Side-chain substitutions in a minibinder against the UPF0352 protein YPO1261

The surface covered by the binder on the UPF0352 protein YPO1261/y2923/YP_0880 had two parts. One ran from an N-terminal loop into a helix bearing acidic side chains, and the other lay along a later, largely nonpolar helix. The binder, a helical protein of 79 residues, met both mainly through its third helix. All structures and changes in binding described here were predicted rather than measured.

Target sequence: MPQSSRYSDEHVEQLLSELVSVLEKHRTPTDLSLMVLGNMVTNLINTSIAPAQRKVLARSFAEALQASVREDKAH

Starting binder sequence: SSEEAKQKAYEEKDRLAEKMKKGEITPEEFIEMMGDYIKKEKKKHADDPKLIMRLFMIHIESALIGVEMMDELAKAANQ

Each trial modified the running best, initially the starting design. In the first, the model estimated that Lys42Met left binding about the same. On the binder's second helix, Lys42 had rested against target Ala67 and Ser68 and formed hydrogen bonds to Ser68 and the Ala64 backbone. Methionine kept the packing without these bonds, suggesting that they contributed little. The mutation was not retained.

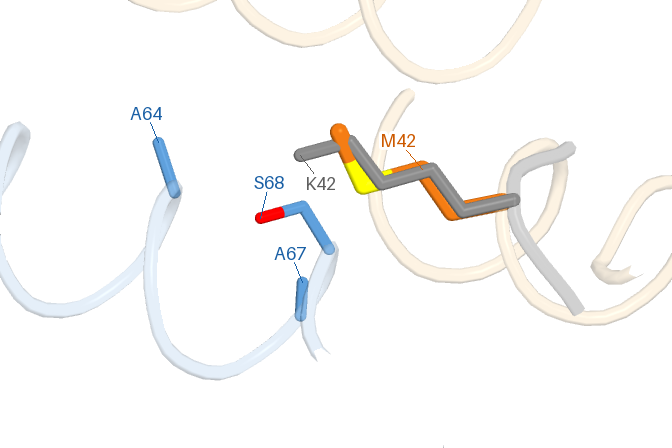
Lys42Met, with the old side chain in gray, the new one in orange, and target Ala64, Ala67 and Ser68 in blue. The close-ups each come from a single predicted structure, whose polar contacts are dashed; a bond that most other predictions lack is treated as absent in the text.

The Ile31Leu+Val67Ser variant's engagement with the target was predicted to fade, and it was discarded. Either side chain at position 31, on the second helix, only grazed target Val56 and Ser60. On the third helix, Val67 had packed against target Gln53, Val56 and Leu57, whereas the small, polar serine made only marginal contact. This loss was the likelier cause, although neither mutation was tested alone.

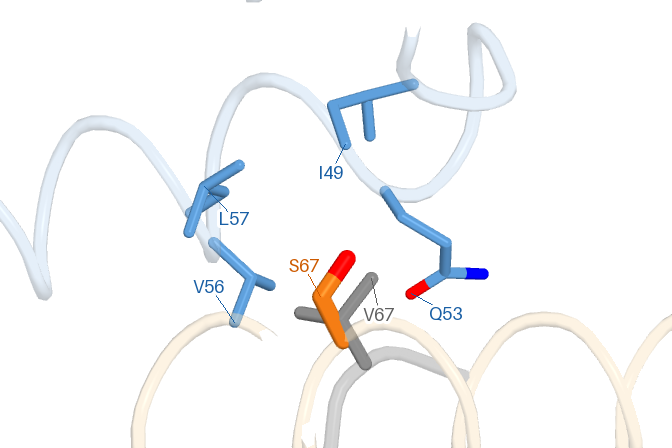
Val67Ser beside target Ile49, Gln53, Val56 and Leu57.

Val67Arg was flagged for a large predicted loss of affinity and was dropped. The variant could not be placed reliably on the target, so its contacts were unknown. A long, charged side chain presumably suited valine's mostly nonpolar site poorly.

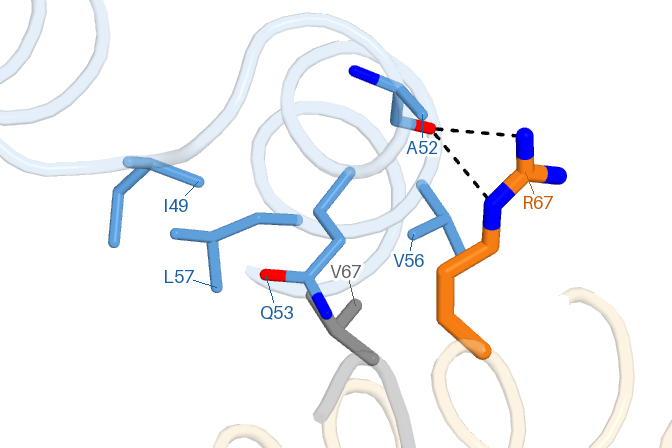
Val67Arg near target Gln53, Val56 and Leu57.

The modelled interaction with the target was essentially unaffected by Tyr10Phe, which was not kept. Both rings lay against target Ser4 and Ser5 from the binder's first helix, so the tyrosine hydroxyl appeared dispensable.

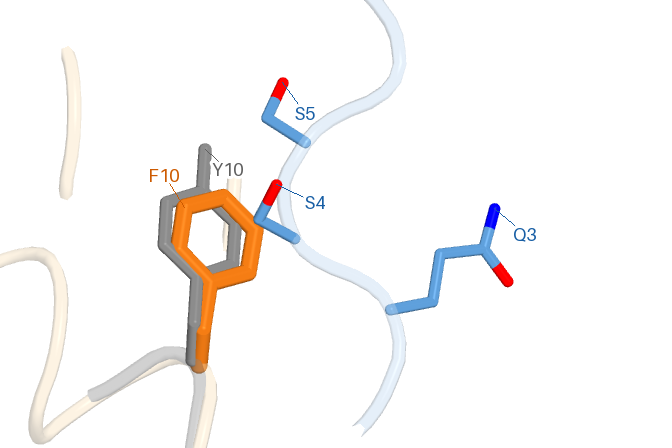
Tyr10Phe alongside target Gln3, Ser4 and Ser5.

Leu64Pro was expected to give a far poorer binder than the running best and was rejected. Leu64 had contacted target Leu57, but no dependable arrangement emerged with proline. Lacking a backbone amide hydrogen, proline probably disturbed the third helix as well as removing the leucine's packing.

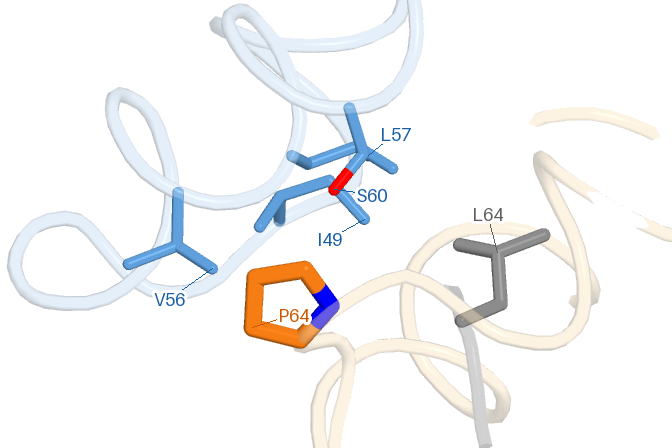
Leu64Pro, superimposed on the earlier design's pose, with target Ile49, Val56, Leu57 and Ser60.

The model estimated that Ile60Tyr+Val67Glu greatly diminished binding, and the starting design stood. Ile60, on the third helix, had packed against target Phe61, and Val67 against the patch around target Val56; the variant's placement was uncertain. Added bulk at position 60, a charge at position 67, or both could have been responsible.

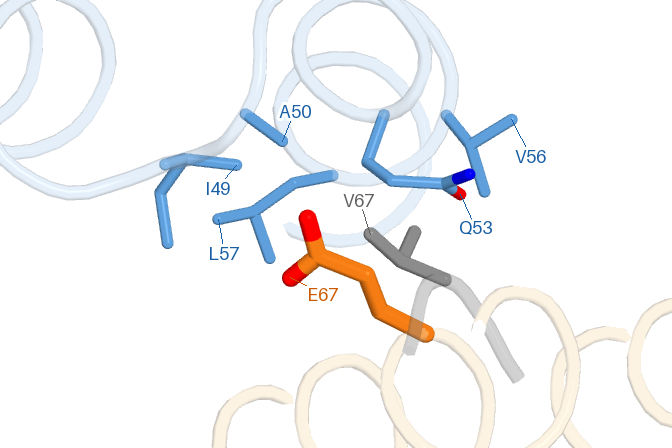
Val67Glu with target Gln53, Val56 and Leu57.

With Arg54His, predicted engagement remained steady, and the mutation was not adopted. Arg54, on the third helix, had formed a salt bridge with target Asp9, which the shorter histidine scarcely reached. That charge pair therefore seemed inessential in the starting design.

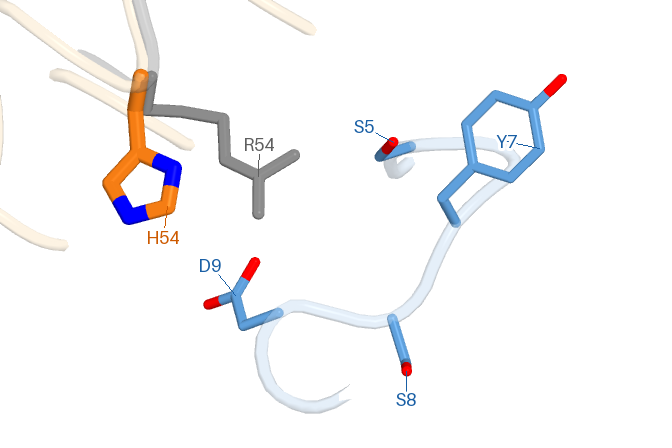
Arg54His near target Ser5, Tyr7, Ser8 and Asp9.

Lys39Met+Phe56Ser registered a predicted loss of affinity and was set aside. Lys39, on the second helix, had only brushed target Glu63 and Ala67, and methionine made no lasting contact. On the third helix, Phe56 had nestled against target Phe61, Ala64 and Leu65, whereas serine offered a hydrogen bond to target Ser68. Losing the aromatic packing probably mattered more, though the mutations were not separated.

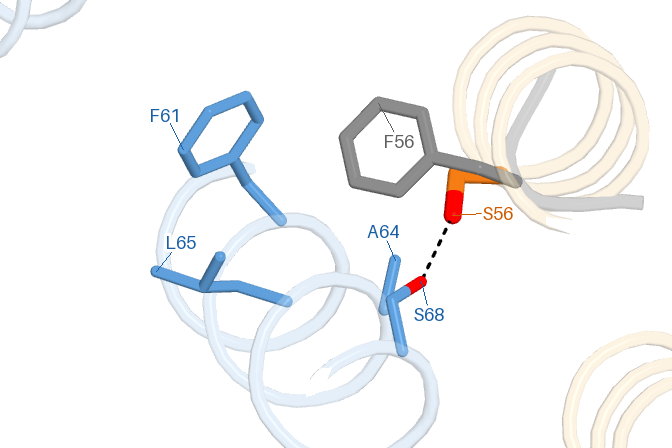
Phe56Ser facing target Phe61, Ala64, Leu65 and Ser68.

The computed interaction benefited from Met53Arg, and this variant became the running best. On the third helix, Met53 had made only glancing contact with target Glu13 and Leu16. Arginine formed salt bridges with target Asp9 and Glu13 and packed against Val12 and Glu13, its reach and positive charge apparently complementing this acidic stretch. Binder Arg54 also gained a hydrogen bond to the backbone of target Tyr7, while binder Lys6 lost its salt bridge to target Asp9.

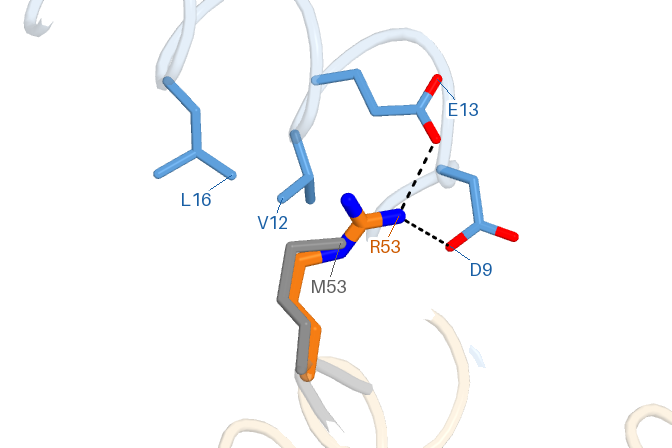
Met53Arg beside target Asp9, Val12, Glu13 and Leu16.

Lys42Met, now added alongside Arg53, was predicted to bind on par with the running best and was not carried forward. As before, methionine preserved the packing against target Ala67 and Ser68 but gave up lysine's hydrogen bonds. A new backbone hydrogen bond from binder Ala46 to target Arg70 brought no evident net advantage.

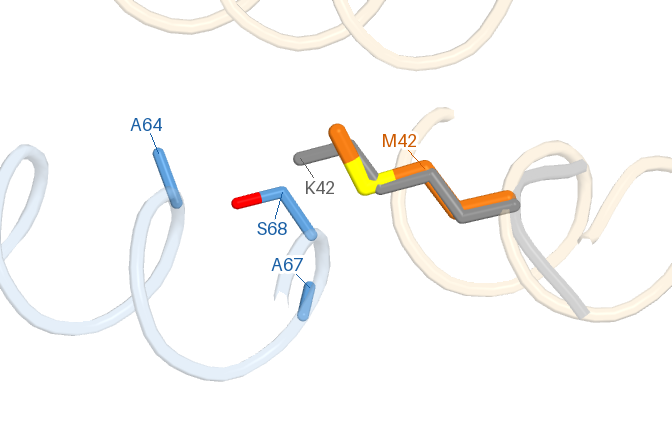
Lys42Met near target Ala64, Ala67 and Ser68.

The model estimated that Lys42Met+His59Arg boosted binding, and both mutations joined the running best. Met42 packed as before. On the third helix, His59 had touched target Ala64; arginine kept that contact, reached target Ser60 and formed a salt bridge with target Glu63. Elsewhere, binder Lys39 settled against target Ala67, and binder Val67 lost contact with target Leu57. Because Lys42Met alone had been neutral, the gain probably came from Arg59, although a joint effect was not excluded.

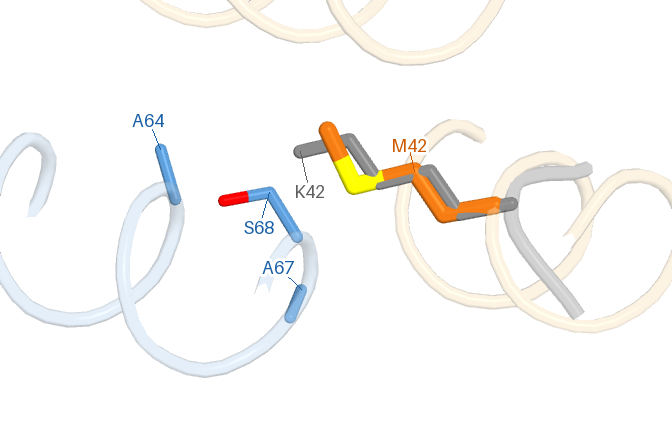
Lys42Met, one mutation of the pair, with target Ala64, Ala67 and Ser68.

The Arg59Asn variant's engagement was predicted to fall sharply, so arginine stayed. Asparagine still touched target Ala64 and hydrogen-bonded to target Ser60, but the salt bridge to Glu63 disappeared, as did packing by binder Lys50 and Val67 against target Asp9 and Val56, respectively. Neutral hydrogen bonds apparently could not replace arginine's charge and reach.

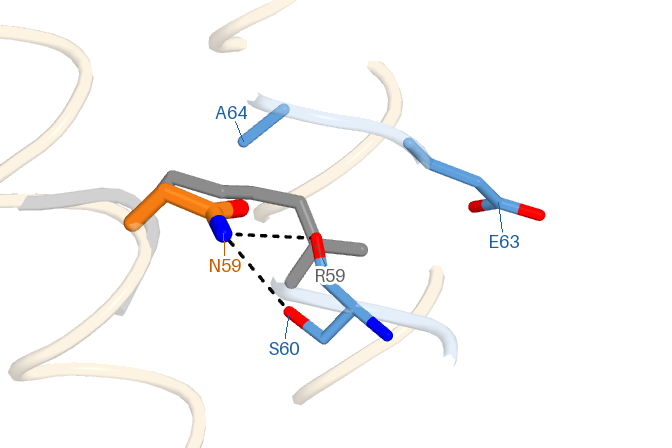
Arg59Asn beside target Ser60, Glu63 and Ala64.

Phe56Arg was flagged for a large drop in computed affinity and was rejected. Arginine left the nonpolar patch of target Phe61, Ala64 and Leu65, instead touching and hydrogen-bonding to target Ser68. As with serine earlier, this polar contact seemed a poor exchange for the ring's packing.

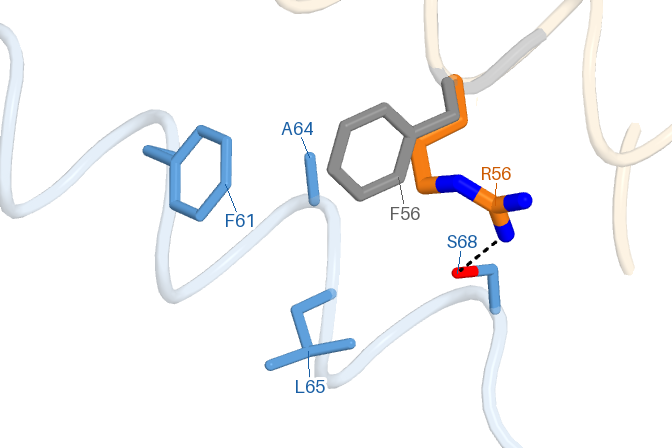
Phe56Arg with target Phe61, Ala64, Leu65 and Ser68.

The modelled interaction suffered severely with Ala63Arg, which was discarded. Ala63, on the third helix, had lightly touched target Leu57 and Ser60, and the variant yielded no trustworthy complex. The alanine may have occupied a space too tight for arginine.

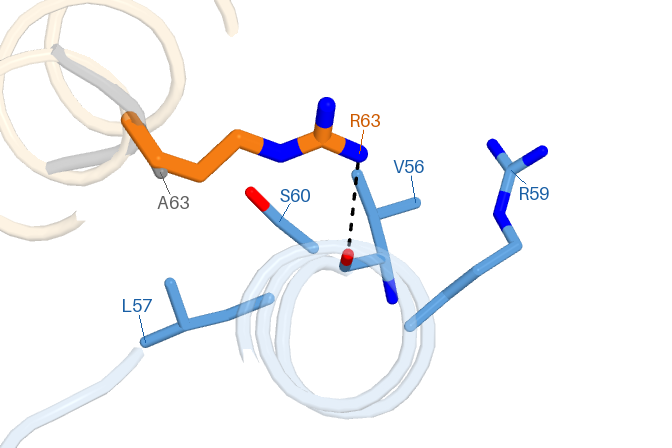
Ala63Arg near target Val56, Leu57, Arg59 and Ser60.

Glu3Asp+Lys50Gln was expected to bind far more poorly than the running best and was not kept. Position 3, on the first helix, made no persistent target contact with either side chain. Lys50, on the third, had packed against target Asp9 and formed a salt bridge with Glu13; glutamine offered only a hydrogen bond to Glu13. The lost charge was a plausible cause, even though binder Lys6 regained its bridge to target Asp9, but aspartate's lower helix propensity might also have contributed.

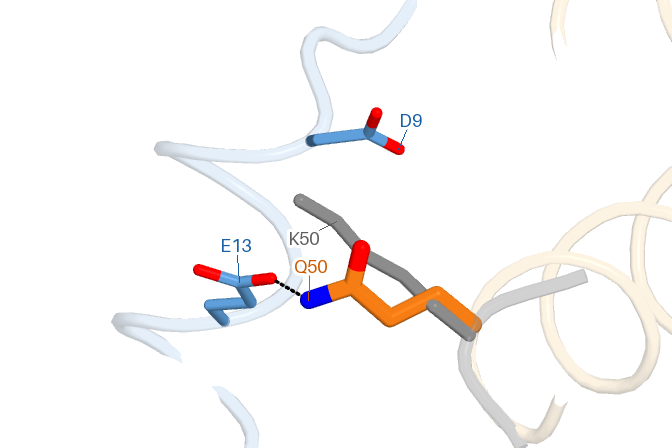
Lys50Gln facing target Asp9 and Glu13.

The model estimated that Lys6Trp+Met70Thr greatly weakened binding, leaving the running best unchanged. On the first helix, tryptophan exchanged lysine's faint contact with target Asp9 for packing against target Pro2. On the third, the shorter threonine retained methionine's contact with target Gln53 but not Val56. Binder Lys50 also lost its contacts with target Asp9 and Glu13, and binder Arg54 its hydrogen bond to target Tyr7. The decline could not be assigned to either mutation alone.

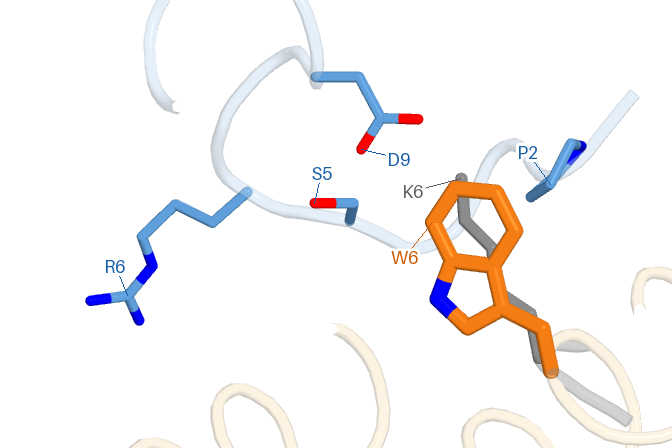
Lys6Trp alongside target Pro2, Ser5, Arg6 and Asp9.

The best design overall carried Lys42Met+Met53Arg+His59Arg. It was predicted to bind far better than the starting design, and its interface was modelled with confidence.

Final binder sequence: SSEEAKQKAYEEKDRLAEKMKKGEITPEEFIEMMGDYIKKEMKKHADDPKLIRRLFMIRIESALIGVEMMDELAKAANQ

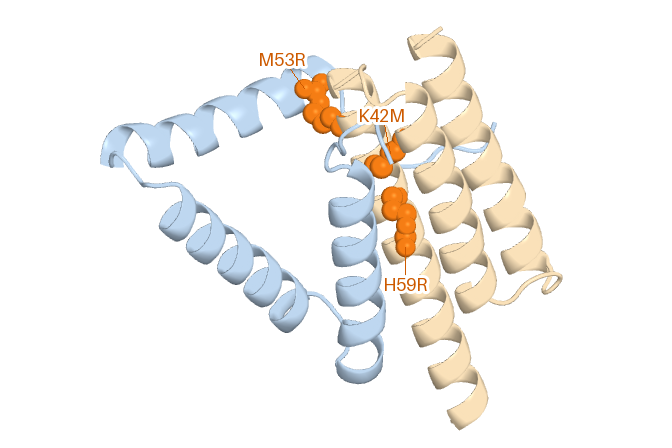
The final complex, with the target in pale blue, the binder in pale orange and the side chains that differ from the start as orange spheres.

Taken together, the predictions favored a binder helix with a nonpolar face and long, positively charged side chains near the target's acidic residues. Arg53, probably aided by Lys50, complemented target Asp9 and Glu13, while Arg59 paired with target Glu63. Along the nonpolar face, they favored an aromatic Phe56, an aliphatic Leu64, a compact Val67 and a small Ala63; hydrophobic Ile60 and Met70 also seemed worth keeping, though each was changed only in a pair. Binder positions 10, 42 and 54 tolerated the substitutions tried. The changes to avoid were polar or charged residues on the nonpolar face, proline within the binding helix, and loss of the positive charges facing target Glu13 and Glu63.